# Mutating a nanobody against a Methanosarcina DUF5348 protein

The surface this nanobody covers is a set of strands and adjoining loops on a DUF5348 domain-containing protein from Methanosarcina. It mixes hydrophobic side chains with polar groups and exposed backbone.

Target sequence: MKRKFQSGNDYLVLYDCGTAFLRYGNSSPVKCDYYECGDFITIRLGGDTMQMRIEEGGISSFTGDRWEEIYPFDIAA

Starting nanobody: QVQLVESGGGLVQAGGSLRLSCAASGSTSGILAMGWYRQAPGKQRELVATIFFNGNINYADSVKGRFTISRDNAKNTVYLQMNSLKPEDTAVYYCRHTVAEGGRAVAYWGQGTQVTVSS

Computed backbone of the complex, before any changes:
Amino acid sequence: MKRKFQSGNDYLVLYDCGTAFLRYGNSSPVKCDYYECGDFITIRLGGDTMQMRIEEGGISSFTGDRWEEIYPFDIAA
Amino acid sequence: QVQLVESGGGLVQAGGSLRLSCAASGSTSGILAMGWYRQAPGKQRELVATIFFNGNINYADSVKGRFTISRDNAKNTVYLQMNSLKPEDTAVYYCRHTVAEGGRAVAYWGQGTQVTVSS
């Protein structure tokens, strides 16, 4: 199973195996690891970790930027 | 290639303040995180603060409430405001950016700037 969250041209795709792909800005997607704990998704970016809060229908940053969940997995590939 | 240039280090008395700046140049699209690390003589390099593309911020426990990280995305510049400085804050401070490159998150480091806090 995979889940996709999107805000404009930015996205985060999560796979059940703990792999994620993050696209931000004009860059190509980056492969990274993630895990879910409580109300948070934790994403490893190199040597750093970042959390996003799980909400109904999406996820959000601490600044309140919201990424909507895209369902079913209709990714413009 | 990303090049990072730190500035703002120096000598300051305990209780004082310094503001570090780090500007990125070169191929700067896709910056995922901007941050500061420090290394005192004989110690391992340690995280001070990181600000992520989505605005999330991490601080080391030892600097919480005294240091503030901020950024100017238009200038690809990260700042570290260091208040209430203590002698134990003495270290070389390194700027670090994490950039999306080749499908991976890649770290770039600056040359470091010395911060010395005298008692």

All structures and binding outcomes here are computational predictions, with no experimental measurement behind them. Residues are numbered sequentially along each chain, without an antibody numbering scheme. Each mutant is built on and compared with the baseline, the best design up to that point.

## 1. Position 32

With valine in place of Leu32, in the nanobody's CDR1, the mutant ranks worse. Leucine rests against the target's Tyr24, whereas the valine mutant has no reliably modelled binding arrangement. Shortening the side chain may weaken that fit. The starting design remains the baseline.

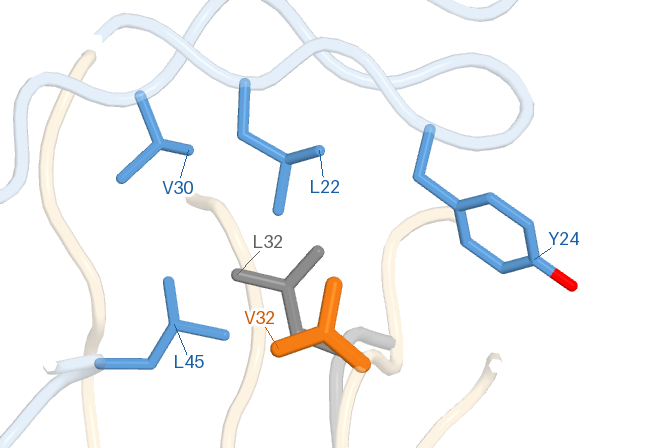
Valine in place of Leu32 near target Leu22, Tyr24, Val30 and Leu45, with the old side chain gray, the new one orange and target residues blue. Each close-up shows one of several predicted models, with close polar atoms joined by dashes; some don't hold up in repeat predictions, and the text doesn't count them.

## 2. Position 54

Isoleucine in place of Asn54, in CDR2, leaves the ranking about level and is not kept. It retains contact with the target's Met50 and Ser61 and adds Met52 and Trp67. However, a backbone hydrogen bond to Ser61 disappears, and the nanobody's Asn56 loses contact with Met50, so gains and losses may cancel.

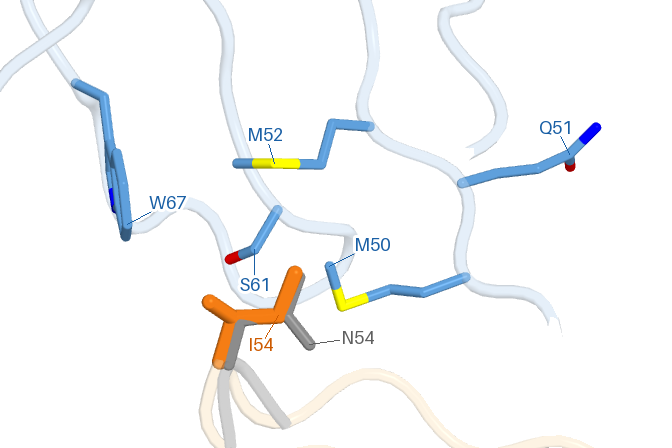
Isoleucine in place of Asn54, with target Met50, Met52, Ser61 and Trp67.

## 3. Positions 31 and 100

Tyrosine in place of Ile31 (CDR1) and phenylalanine in place of Ala100 (CDR3) together rank far worse and are discarded. The original residues only graze the target, at Tyr24 and around Ser27 respectively. The mutant cannot be placed on the target with confidence. Aromatic bulk may be hard to accommodate, but neither mutation can be singled out.

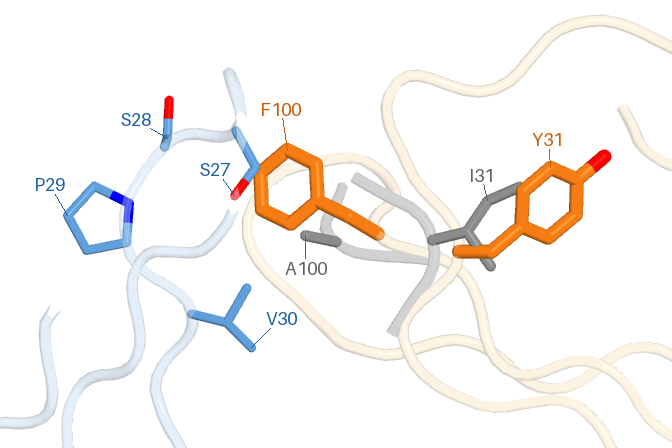
Tyrosine in place of Ile31 and phenylalanine in place of Ala100, with target Ser27 through Val30.

## 4. Position 100

A mutant with methionine in place of Ala100 ranks worse, so alanine stays. The longer side chain turns faint contacts with the target's Ser27 and Val30 into real packing, but the nanobody's Asn54 stops packing against target Met50 and Ser61. Extra bulk in CDR3 may cost CDR2 some of its fit.

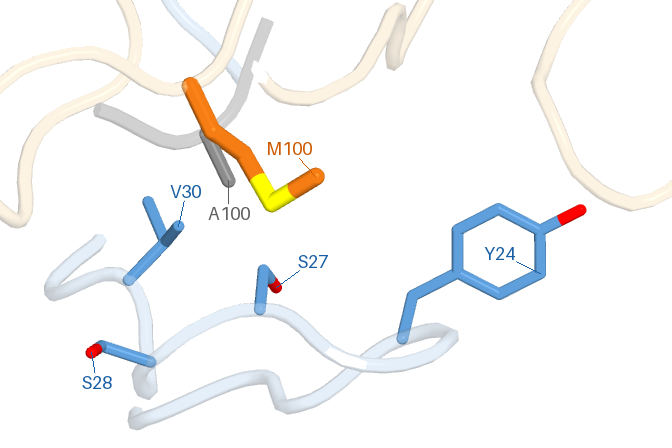
Methionine in place of Ala100, with target Tyr24, Ser27, Ser28 and Val30.

## 5. Position 53

Arginine in place of Phe53, in CDR2, ranks worse and is dropped. The phenyl ring nestles among the target's Leu22, Tyr24, Met50 and Trp67, of which arginine keeps only Tyr24. The nanobody's neighbouring Asn54 also loses packing. A flexible, charged side chain seems a poor substitute for a ring in this hydrophobic cluster.

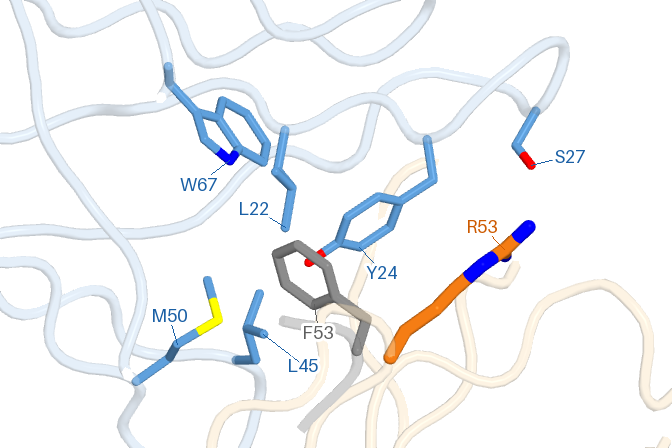
Arginine in place of Phe53, with target Leu22, Tyr24, Met50 and Trp67.

## 6. Positions 54 and 107

Combining threonine in place of Asn54 with glutamate in place of Ala107 gives a mutant that ranks better and becomes the baseline. Threonine keeps the contact with target Met50 but gives up those with Ser61 and Thr63. In CDR3, where alanine had no stable partner, glutamate lies against the target's Gly46 and hydrogen-bonds to the Gly47 backbone. Backbone NH groups suit a carboxylate, although the pair leaves each mutation's share of the gain unresolved.

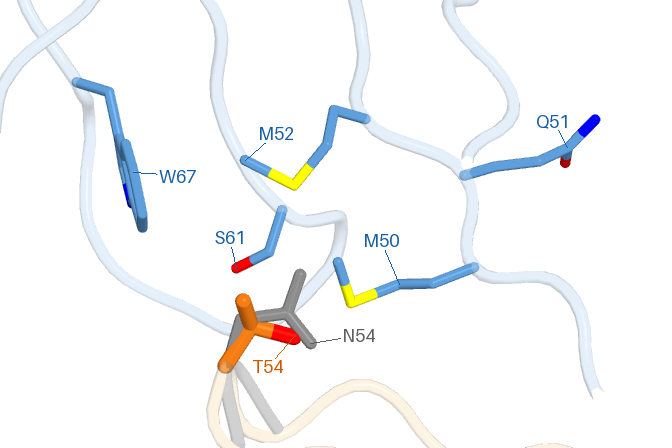
Threonine in place of Asn54, with target Met50, Met52, Ser61 and Trp67.

## 7. Position 55

The ranking hardly moves with lysine in place of Gly55, in CDR2. Lysine leans on the target's Thr63, which glycine only brushes, and the nanobody's Thr54 gains a backbone hydrogen bond to target Ser61. These additions bring no clear predicted benefit, and glycine is retained.

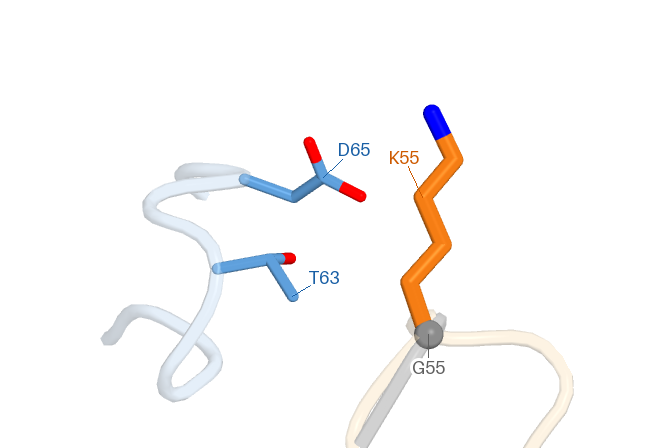
Lysine in place of Gly55, with target Thr63 and Asp65.

## 8. Position 54

Valine in place of Thr54 ranks about the same, leaving the baseline unchanged. Beyond the existing contact with target Met50, valine touches Ser61 and Trp67 and makes a backbone hydrogen bond to Thr63. The two residues have similar shapes, and the tie suggests that threonine's hydroxyl is dispensable.

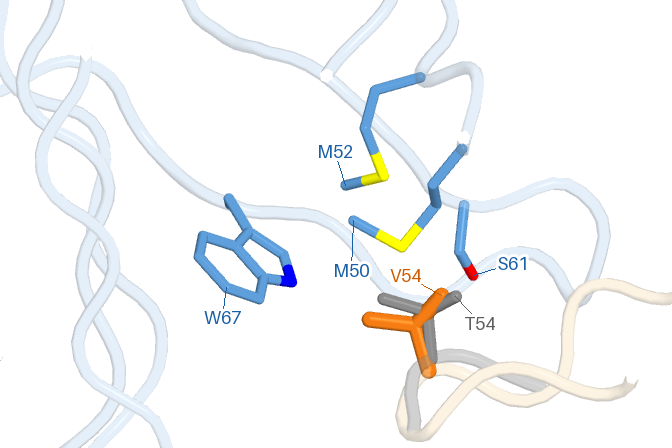
Valine in place of Thr54, with target Met50, Met52, Ser61 and Trp67.

## 9. Positions 103 and 105

Two CDR3 mutations, leucine in place of Gly103 and proline in place of Ala105, together rank worse and are set aside. Position 103 keeps its backbone hydrogen bond with the target's Lys31 and adds packing on Pro29. Position 105 trades target Leu45 for Val30. That trade, or reduced loop flexibility from either mutation, could explain the decline.

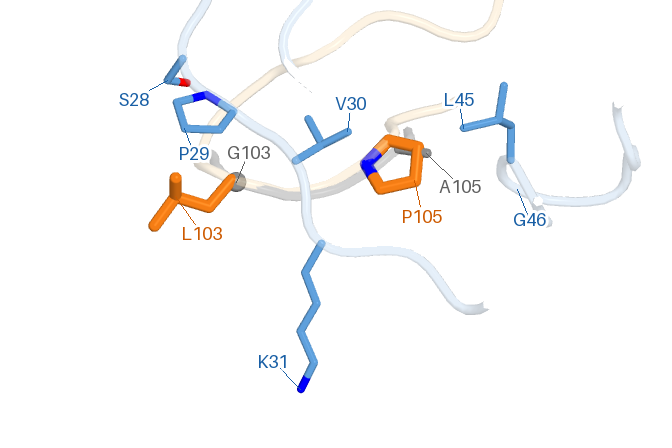
Leucine in place of Gly103 and proline in place of Ala105, with target Pro29, Val30, Lys31 and Leu45.

## 10. Positions 32 and 52

This mutant carries valine in place of Leu32 and aspartate in place of Phe52, and it ranks worse. Valine keeps leucine's current partners, target Tyr24 and Leu45, and adds Met50. In CDR2, Phe52 spans the target's Leu45, Asp48, Thr49 and Met50, while aspartate reaches only Met50. The nanobody's Tyr37 also loses its hydrogen bond to Asp48.

Lost packing and repulsion between the aspartates are plausible causes, but valine alone ranked worse on the starting design. Neither mutation is kept.

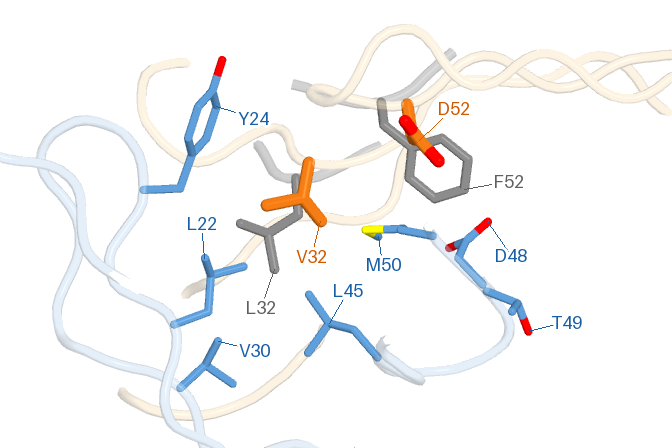
Valine in place of Leu32 and aspartate in place of Phe52, with target Tyr24, Leu45, Asp48 and Met50.

## 11. Position 56

Phenylalanine in place of Asn56, in CDR2, ranks better and joins the baseline. Asparagine touches the target's Met50 and hydrogen-bonds to the Gln51 backbone. The ring gives up that bond but lies across Met50, Gln51 and Phe62. Covering this largely nonpolar surface appears to be worth more than the polar contact.

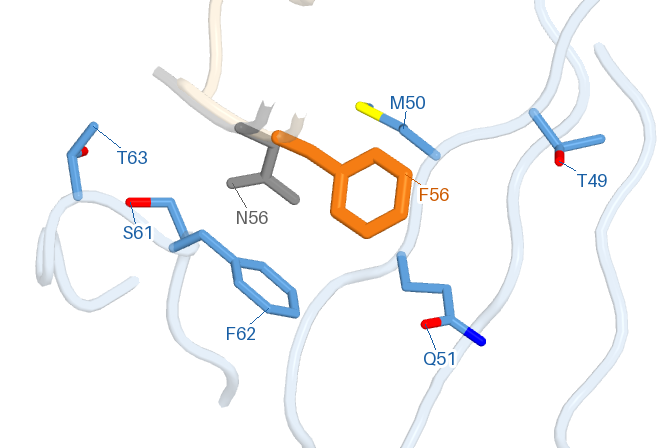
Phenylalanine in place of Asn56, with target Met50, Gln51 and Phe62.

## 12. Position 54

With aspartate in place of Thr54, the design ranks far worse, so threonine stays. In the current baseline, threonine touches target Met50 and Ser61 and makes a backbone hydrogen bond to Thr63. Aspartate keeps only Ser61. Since asparagine, isoleucine, threonine and valine are all tolerated here, the likely problem is a negative charge beside the hydrophobic Met50.

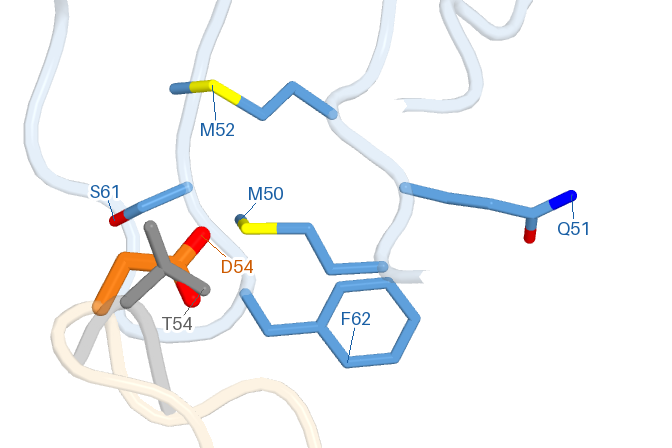
Aspartate in place of Thr54, with target Met50, Ser61 and Phe62.

## 13. Position 52

Tyrosine in place of Phe52 ranks far worse and is rejected. It gains a hydrogen bond to the backbone of target Thr49 but loses Leu45, and the nanobody's Glu107 stops packing against target Gly46. Accommodating a single added hydroxyl may pull the ring away from its hydrophobic partner.

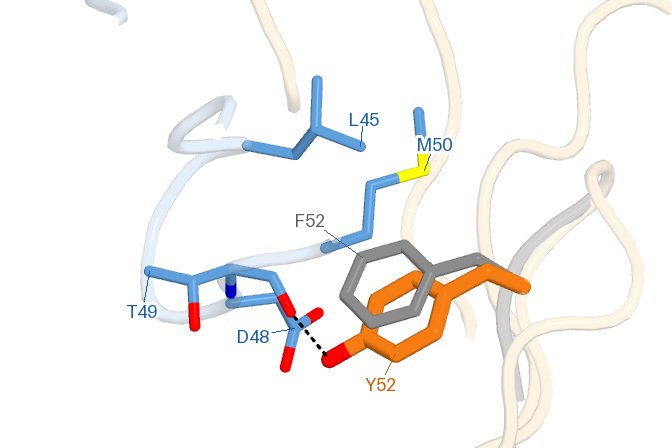
Tyrosine in place of Phe52, with target Leu45, Asp48, Thr49 and Met50.

## 14. Position 98

The mutant with isoleucine in place of Thr98, in CDR3, ranks better and is the new baseline. Threonine just skims the target's Leu45 and Gly46, while isoleucine packs against Leu45. It keeps threonine's branched shape and offers more hydrocarbon, which probably suits the leucine better than a hydroxyl does.

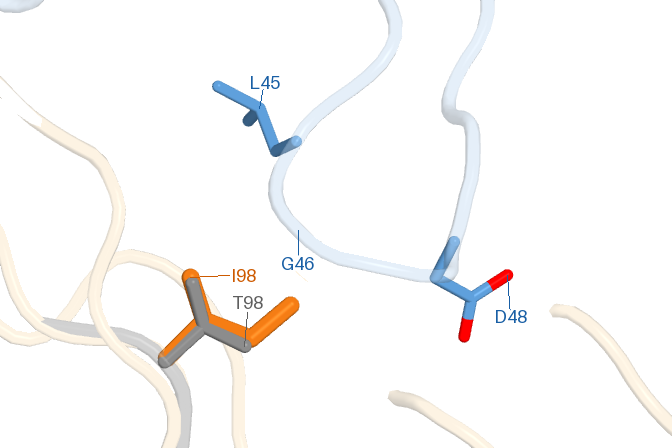
Isoleucine in place of Thr98, with target Leu45, Gly46 and Asp48.

## 15. Positions 53 and 55

Proline in place of Phe53, paired with aspartate in place of Gly55, ranks far worse, and both are dropped. Proline keeps the target's Tyr24 but loses Leu22, Met50 and Trp67, as arginine did. Aspartate firms up a faint contact with target Thr63, while the nanobody's Thr54 loses its backbone bond to that residue. Removing the aromatic ring probably contributes, though either mutation could also distort the turn.

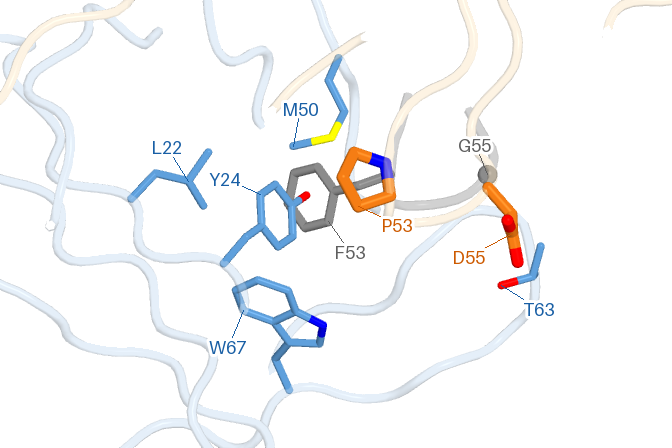
Proline in place of Phe53 and aspartate in place of Gly55, with target Leu22, Tyr24, Met50, Thr63 and Trp67.

## 16. Position 52

Glutamine in place of Phe52 ranks worse and is not adopted. It touches target Met50 and hydrogen-bonds to the Thr49 backbone, but no longer packs on Leu45 or Asp48. The nanobody's Thr50 also loses its hold on Asp48, and new hydrogen bonds elsewhere do not compensate. Aspartate, tyrosine and glutamine all lose Leu45, suggesting that this contact matters.

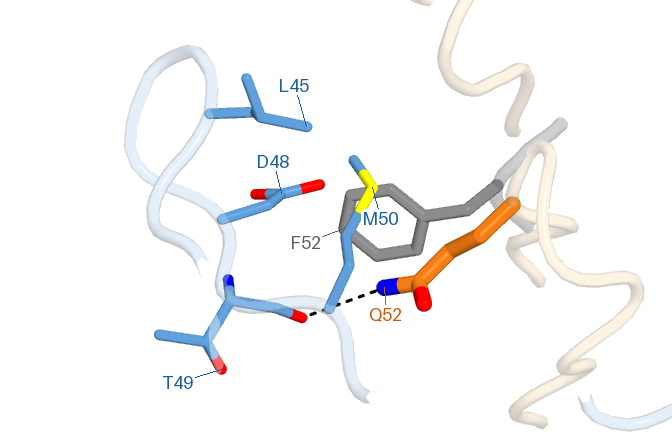
Glutamine in place of Phe52, with target Leu45, Asp48, Thr49 and Met50.

## 17. Position 30

Histidine in place of Gly30, in CDR1, makes little difference to the ranking and is not kept. Glycine sits loosely by the target's Tyr24 and Ser27, whereas histidine packs against and hydrogen-bonds with Asn26 and Ser27. The gain may be offset as nanobody Leu32 loses target Leu45 and nanobody Thr54 loses its bond to target Thr63.

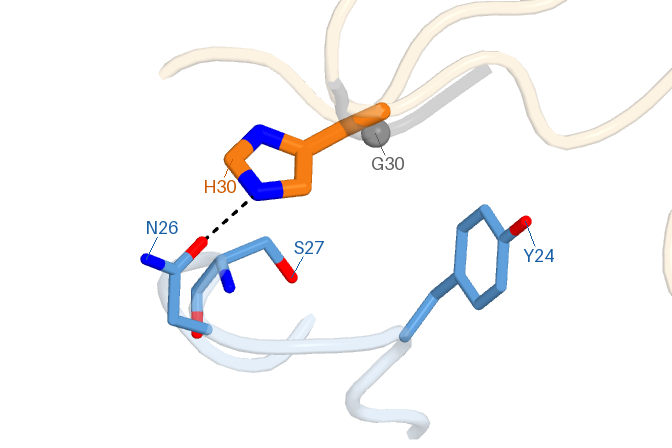
Histidine in place of Gly30, with target Tyr24, Asn26 and Ser27.

## 18. Position 30

Aspartate in place of Gly30 ranks level with the baseline, which stands. It packs against the target's Tyr24, Gly25 and Ser27 and hydrogen-bonds to Ser27 and the Asn26 backbone, with no losses elsewhere. The contacts do not explain the tie, though such bonds may merely replace those made with water.

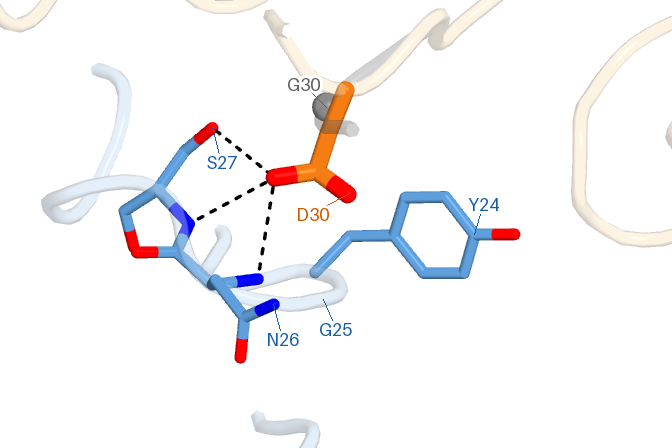
Aspartate in place of Gly30, with target Tyr24, Gly25, Asn26 and Ser27.

## 19. Position 32

With phenylalanine in place of Leu32, the mutant ranks far worse and is discarded. The ring adds target Leu22 and Met50 to leucine's partners, Tyr24 and Leu45. Yet nanobody Phe52 loses Leu45, and nanobody Thr50 loses target Asp48. The larger residue seems to crowd out its neighbours. As valine also ranks worse, leucine may be about the size this space needs.

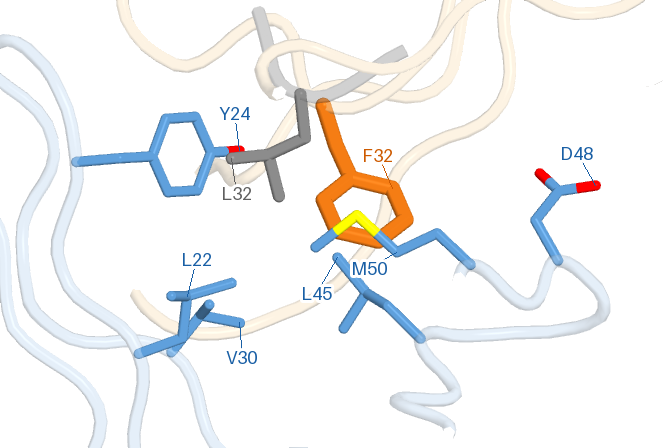
Phenylalanine in place of Leu32, with target Leu22, Tyr24, Leu45, Asp48 and Met50.

## The resulting design

The best design overall is mutant 14, which ranks far better than the start and has a confidently predicted interface. It carries threonine in place of Asn54, phenylalanine in place of Asn56, isoleucine in place of Thr98 and glutamate in place of Ala107.

Final nanobody: QVQLVESGGGLVQAGGSLRLSCAASGSTSGILAMGWYRQAPGKQRELVATIFFTGFINYADSVKGRFTISRDNAKNTVYLQMNSLKPEDTAVYYCRHIVAEGGRAVEYWGQGTQVTVSS

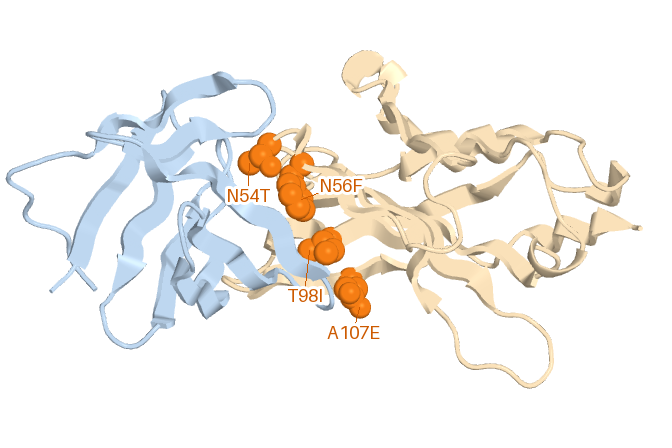
The whole final complex, with the target pale blue, the nanobody pale orange and side chains that differ from the start as orange spheres.

## What this target wants from a binder

The predictions favor well-fitted hydrophobic cover around the target's Leu45 and Met50. On the nanobody, that means phenylalanine at 52 to span both, at 53 to reach target Leu22, Tyr24 and Trp67, and at 56 to extend to target Phe62. Leu32, Ile98 and Ala105 complete the packing on Leu45, and position 54 suits an uncharged residue such as threonine or valine.

Polar contacts surround this core in the model. The nanobody's Arg96 forms a salt bridge with target Asp48, which also hydrogen-bonds to nanobody Thr50 and Asn58. Nanobody Gly103 and Glu107 bond to the target backbone at Lys31 and Gly47. None of these positions is mutated alone, so their individual worth is uncertain.

The predictions disfavor polar groups at nanobody position 52, even tyrosine's hydroxyl, along with losing the aromatic ring at 53, a negative charge at 54, resizing Leu32 and adding bulk at 100. Extra contacts from positions 30 and 55 bring no clear gain. The favored mutations improve hydrophobic fit while leaving the existing core in place.